Substitutions in a minibinder against a Pseudonocardiaceae 3D domain-containing protein

An aspartate on one of the target's strands stands out in this site: arginines of the binder pair with it, while an acidic binder residue sits close by. The target is a 3D domain-containing protein from Pseudonocardiaceae, and the binder is an 80-residue minibinder that meets it mainly through helix 4. All structures and binding outcomes here are computed predictions, not laboratory measurements.

Target sequence: MPNAVGTITFYAAEDNDPPGSREIAFPEVLHGRAGGTGTFADPLTFAAADGVFAPGTRIYVPDVKRYFILEDTCATCSGSHIDLWVGPATDSAVLDCEDALTHDDARPYEVAPPPTLPVTPGDLYRSGTCFKP

Starting binder sequence: ESLRALLLRMMPGKEERVEALMDKAEAKAKKDPELRAEMERYKGIFLAIADSDLSPERKRFKFFKGTRDLRRMLRRFERR

Predicted starting complex, target first:
């Protein structure tokens, strides 16, 4: 059951510097670099403001039916704002997918979720296809 | 200190990418006061990182992530 509400944004390897980079702020947590499949056991990377979540915090995001784990930083985030890893794609269509997934208002998510929630595994964007809720 | 000068100072070795980003940003900001305001907000965030007690390596990493956010913000202004 969701227990947090915040701005949800998305990022891909294309957004990083250099483009294509998967480098993350807390590589010791799980993946070493941005990744995951979105399952409870292999959650996708997410980023947030320093100090808001302990590295290794797991969340579930109903909007995208996936688990995420805190292993990166978001320099411009504050409070409950979470930034969710979309995948390693570097084509311009990945950026359109990020924009399409992003709501203008705060969205619900669950911190420390149970392992039983429904999952659509895999990257949110892959091979020209953006996840549709 | 301008946002361009701050980014150049804090991101040695990335000058070409910083100059390209700032050229694009300033060109768009000439005709968009809302973008100018958002760029000032981002500058405040970058200044806070630069003035923090973080290690130089940690500051540089957060500047890399911040320029990612800046590129995303510019893209969103392009779409409207």
């Amino acid at each position: 059951m969701p227990n947090a509400v915040g701005t949800i944004t998305f990022y891909a390897a294309e957004d990083n510097d250099p483009p294509g980079s998967r480098e993350i702020a807390f590589p010791e947590v799980l993946h070493g670099r941005a990744g995951g499949t979105g399952t409870f056991a292999d959650p996708l990377t997410f980023a947030a403001a320093d100090g808001v979540f302990a590295p290794g915090t797991r969340i579930y995001v109903p909007d995208v039916k996936r688990y995420f784990i805190l292993e990166d930083t978001c320099a411009t985030c504050s409070g409950s704002h979470i930034d969710l890893w979309v995948g390693p794609a570097t084509d311009s269509a990945v950026l359109d997918c990020e924009d399409a997934l992003t709501h203008d208002d705060a969205r619900p998510y669950e911190v420390a979720p149970p392992p039983t929630l429904p999952v659509t595994p895999g990257d949110l964007y892959r091979s020209g296809t953006c996840f549709k809720p | 200190e301008s946002l361009r000068a701050l980014l150049l100072r804090m991101m040695p070795g990335k000058e070409e990418r910083v100059e390209a980003l700032m050229d694009k940003a300033e060109a768009k900001a000439k005709k968009d006061p809302e973008l100018r305001a958002e760029m000032e907000r981002y500058k405040g965030i970058f200044l806070a990182i630069a003035d923090s007690d973080l290690s130089p390596e940690r500051k540089r990493f957060k500047f890399f992530k911040g320029t990612r956010d800046l590129r995303r913000m510019l893209r969103r202004f392009e779409r409207r």

Each variant is made from, and compared with, the best design so far, called the template.

Q: In helix 4, R72 hydrogen-bonds to the backbone of target F10 and forms a salt bridge with D83, while R76 pairs with target D99 and touches T102. What does R72H+R76M do?

A: Predicted affinity decreases sharply, and the binder has no reliable placement. Lost charge pairing is a likely cause, though the substitutions cannot be judged separately.

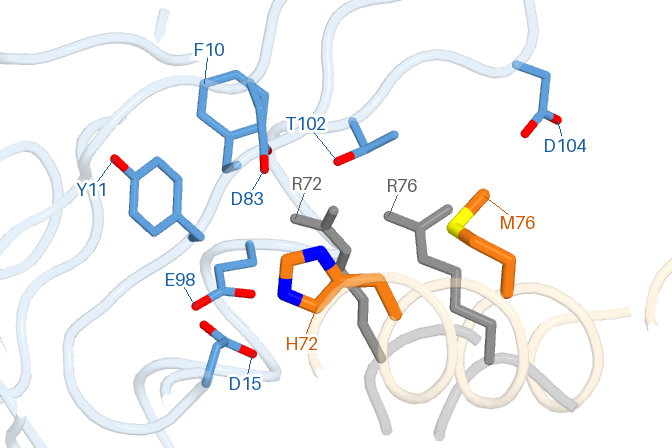
R72H+R76M near target F10, D83 and T102, with old side chains gray, new ones orange and target residues blue. The close-ups each come from a single predicted structure, whose polar contacts are dashed; a bond that most other predictions lack is treated as absent in the text.

Q: Binder R68, also in helix 4, lies against target Y11, D15 and N16 and pairs with D83. How does R68Y fare?

A: It is disfavored by the calculation. The binding geometry becomes uncertain, perhaps because a neutral ring cannot replace arginine's flexible reach toward a carboxylate.

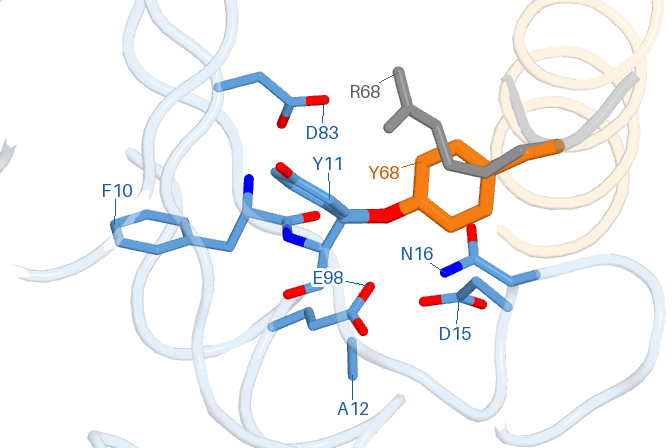
R68Y beside target Y11, D15, N16 and D83.

Q: R72I+R75M replaces the partner of target F10 and D83, along with a helix 4 arginine that bridges target D15, E98 and D99 and touches L95. What follows?

A: A large predicted loss follows, with no dependable pose. Hydrophobic side chains probably leave these clustered acids without a compensating charge.

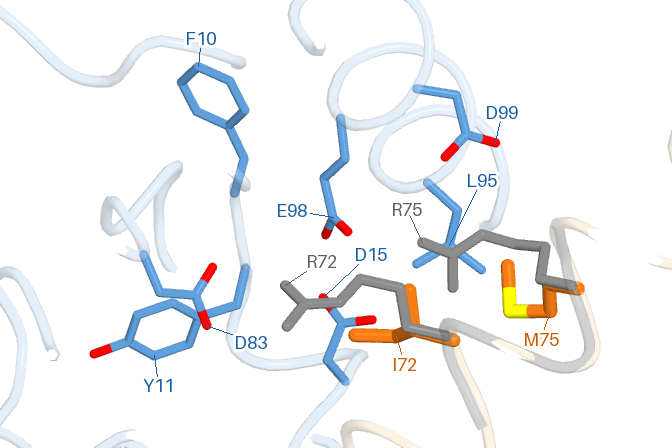
R72I+R75M laid onto the template's pose, near target D15, D83, E98 and D99.

Q: Binder R68 pairs with target D83, and its neighbor D69 hydrogen-bonds to target T76 through both backbone and side chain. What is the effect of R68H+D69T?

A: The predicted effect is negative. H68 hydrogen-bonds to target N16 and the D17 backbone but lacks the D83 bridge, and T69 merely rests against T76. Binder K14 also loses its bridge to target D17. The new bonds apparently do not repay those given up.

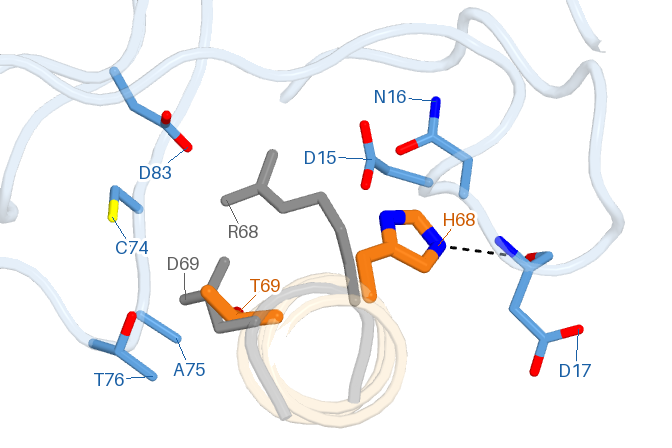
R68H+D69T with target N16, D17, T76 and D83.

Q: Binder R75 and R76 share target D99, and R75 also reaches D15 and E98. What happens with R75N+R76M?

A: The calculation strongly disfavors it and cannot place the binder with confidence. Both replacements are neutral, which plausibly removes the attraction to the target's acidic helix.

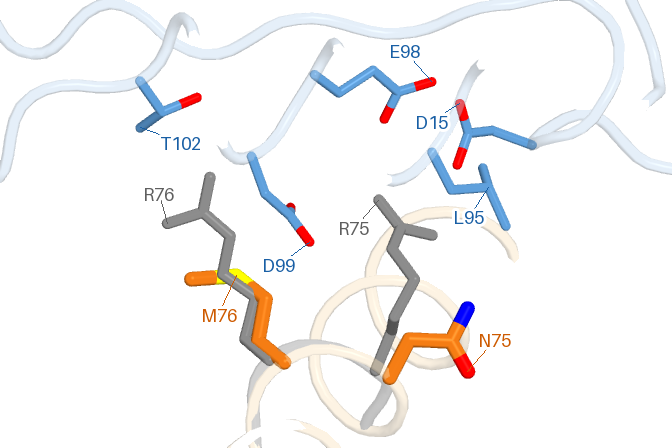
R75N+R76M superimposed on the template's pose, beside target D15, E98, D99 and T102.

Q: Earlier in helix 4, F61 rests on target E23, I24, A25 and T73, while K65 bonds to the target's E23 backbone and pairs with D72. What about F61N+K65H?

A: It is predicted to be highly deleterious. No trustworthy pose emerges, but the shorter side chains may sacrifice both nonpolar packing and a salt bridge.

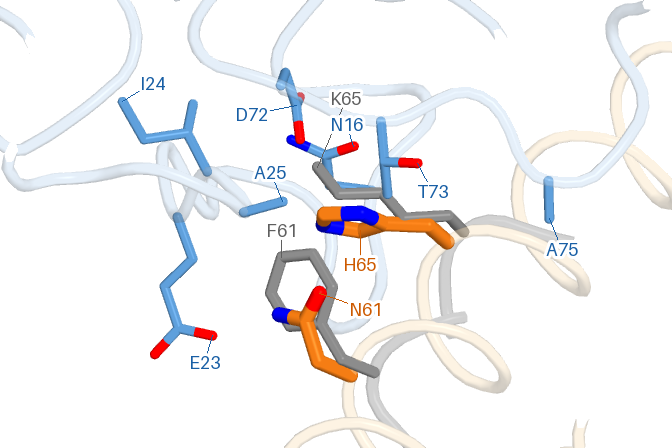
F61N+K65H near target E23, I24, A25, D72 and T73.

Q: R17 in binder helix 2 pairs with target D17 and touches P19, and I45 in helix 3 touches target T76. How does R17D+I45Y compare?

A: Predicted affinity falls steeply, and the pose is unresolved. The new aspartate may repel target D17, or the tyrosine may crowd T76.

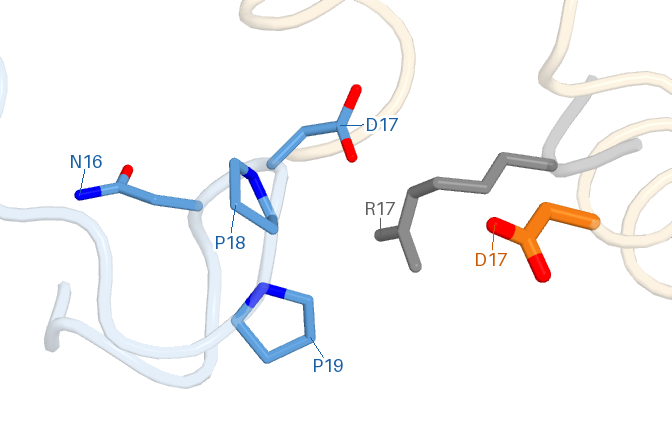
Binder R17D beside target D17, P18 and P19.

Q: K14, in a binder loop, forms a salt bridge with target D17. What does K14L bring?

A: It is predicted to be neutral and is not kept. L14 lies against target D17 and P18, while binder F64 gains packing and binder T67 a hydrogen bond with D17. These contacts may offset the missing bridge.

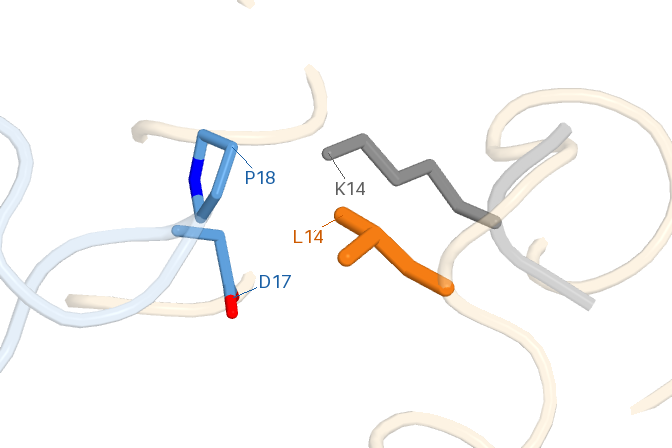
K14L next to target D17 and P18.

Q: F61W+R76I alters the ring lying on target E23 through A25 and the arginine paired with target D99. What is the result?

A: The predicted loss is large, and no placement is convincing. Tryptophan may be too bulky, but the missing charge at position 76 could also be responsible.

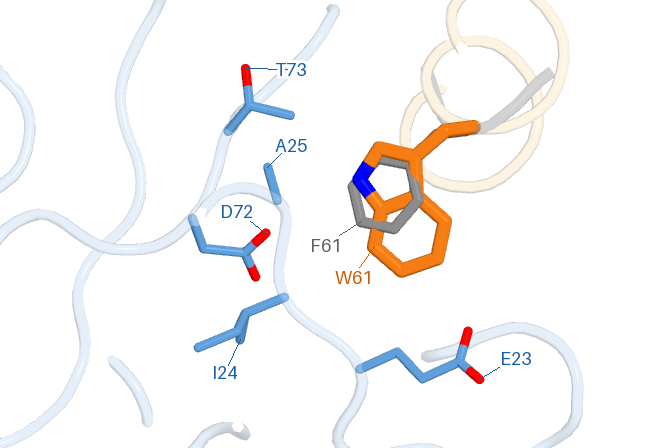
F61W with target E23, I24, A25 and T73.

Q: In helix 4, K62 pairs with target D50, and F64 only grazes target D17. How does K62F+F64N do?

A: Predicted affinity decreases. F62 settles against target D50, T73 and A75, and N64 against D17. The added packing may be worth less than the salt bridge, though N64 could contribute to the loss.

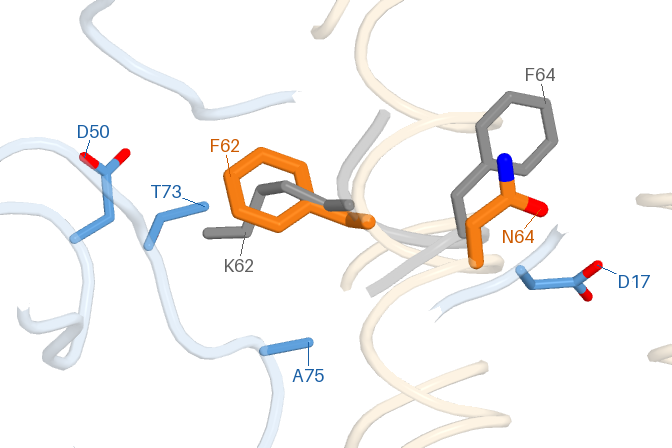
K62F+F64N among target D17, D50, T73 and A75.

Q: Further along helix 4, R71 pairs with target D17, and R79 with target D96 and D99. What comes of R71D+R79I?

A: The predicted effect is strongly negative, leaving no clear pose. Reversing one charge and removing another probably suits this acidic surface poorly.

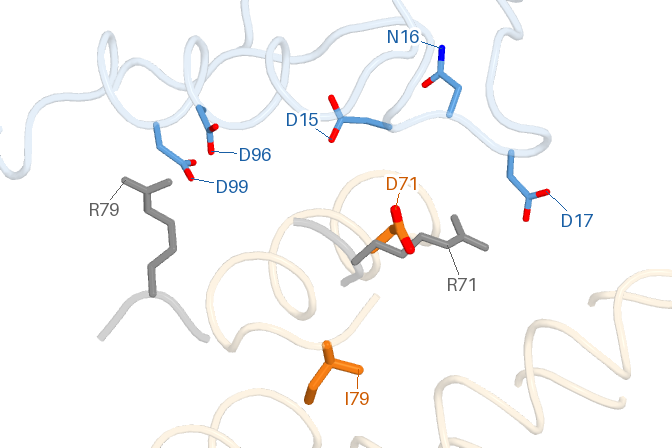
R71D+R79I laid onto the template's pose, near target D17, D96 and D99.

Q: What does F61S do to the position that covers target E23, I24, A25 and T73?

A: It gives a predicted loss. Serine makes no lasting contact with the target, suggesting that this loop surface calls for a larger, nonpolar side chain.

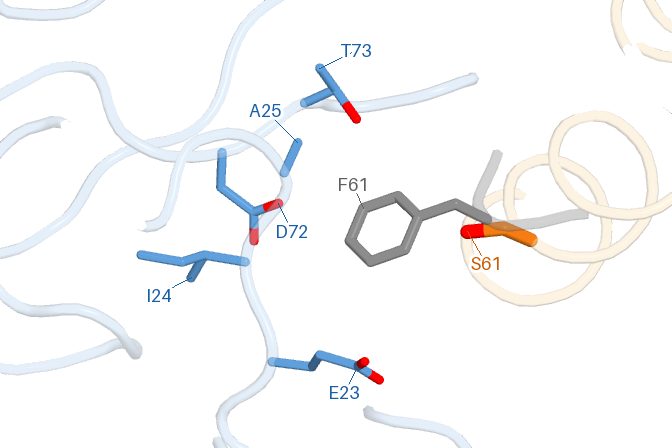
F61S opposite target E23, I24, A25 and T73.

Q: Binder I45 touches target T76, and K65 engages target D72 and the E23 backbone. How does I45V+K65R fare?

A: It is favored by the calculation and becomes the template. V45 and R65 keep the same partners, so the contacts do not explain the gain. Arginine's broader charged group may fit better, but neither substitution is tested alone.

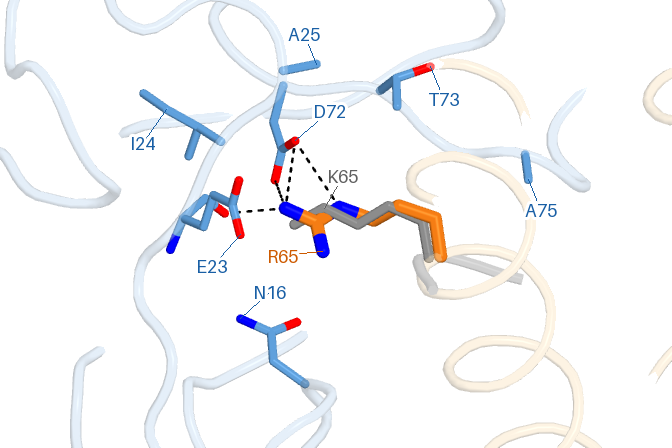
K65R near target E23, D72 and T73.

Q: In this template, R71 bonds to the backbone of target D15, while R76 bonds to the target's D99 backbone, touches T102 and pairs with D104. What does R71L+R76W do?

A: It is predicted to be deleterious. L71 finds no stable partner, and W76 only brushes D104. The loss of polar contacts is the likely reason.

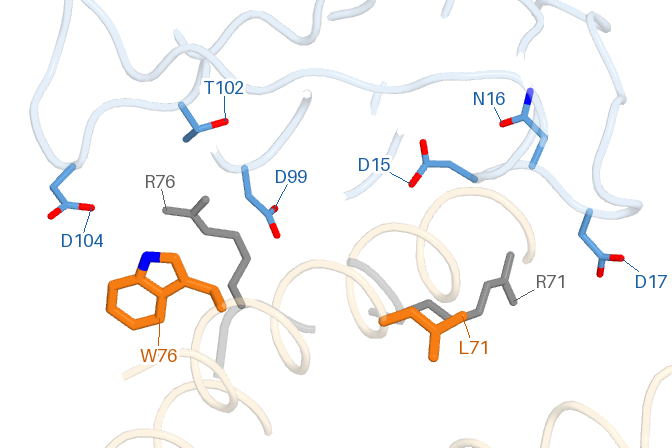
R71L+R76W with target D15, D99, T102 and D104.

Q: Binder R72 still pairs with target D83, and R79 with target D96 and D99. What follows from R72D+R79H?

A: Predicted affinity decreases greatly, and the complex cannot be modelled reliably. The new aspartate would probably repel D83, while a mostly uncharged histidine offers little to the helix acids.

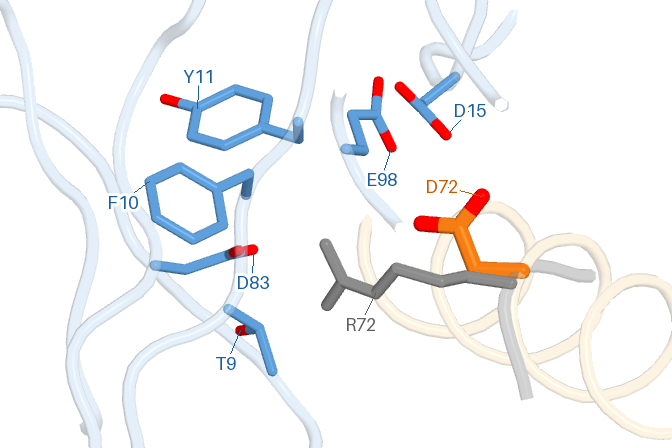
R72D beside target F10, Y11 and D83.

Q: Binder D69 hydrogen-bonds to target T76 and sits near the like charge of target D83. What is the effect of D69E?

A: The predicted gain is large, and this variant becomes the template. E69 keeps the T76 bonds, adds one to the target's A75 backbone and fits against C74 and A75. Binder R68 also gains a bridge to target D72. D83 remains close, so the benefit probably comes from the extra methylene's reach along the loop.

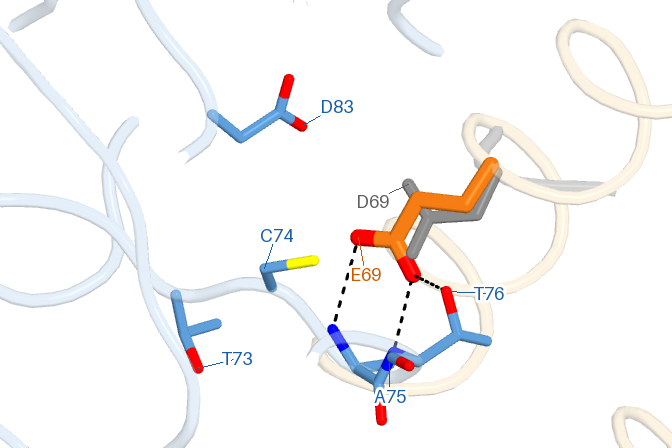
D69E with target C74, A75, T76 and D83.

Q: Binder R72 holds both the backbone of target F10 and the carboxylate of D83. How does R72Q compare?

A: It is strongly disfavored by the calculation. Glutamine preserves the F10 hydrogen bond but not the salt bridge, which points to positive charge as the important feature here.

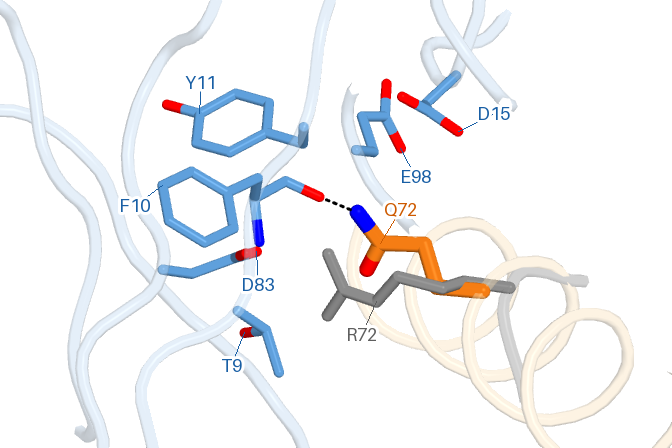
R72Q near target F10 and D83.

Q: Binder R17 pairs with target D17, and E69 bonds to target A75 and T76. What happens with R17L+E69A?

A: A large predicted loss results. L17 scarcely reaches target D17, A69 retains only packing against T76, and binder R58 loses its bridge to target D50. Missing polar contacts at either substituted position could account for this.

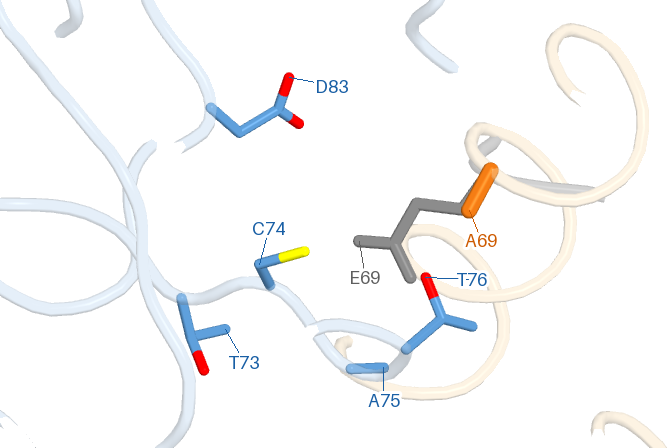
E69A beside target C74, A75 and T76.

The best design overall carries I45V+K65R+D69E. Its predicted affinity is far above that of the start, and its interface is modelled with confidence.

Final binder sequence: ESLRALLLRMMPGKEERVEALMDKAEAKAKKDPELRAEMERYKGVFLAIADSDLSPERKRFKFFRGTRELRRMLRRFERR

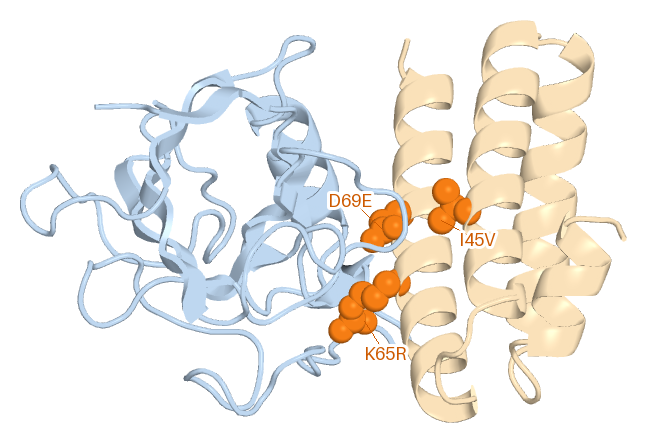
The whole final complex, with the target pale blue, the binder pale orange and the side chains of I45V+K65R+D69E as orange spheres.

The predictions favor a binder whose helix 4 presents long, positive side chains to the target's acids. The clearest cases are R72 and R68, both paired with target D83 and each tested alone. Combined substitutions also support keeping K62 toward target D50, R71 near D15, and R75, R76 and R79 along the target's acidic stretch from D96 to D104.

At the target's loops, the predictions favor phenylalanine at binder position 61 for packing, arginine at 65 together with valine at 45, and especially glutamate at 69 for hydrogen bonds to target A75 and T76. Binder position 14 tolerates leucine. The changes to avoid are neutralizing or reversing the interface arginines, shrinking F61, and shortening the side chain at 69.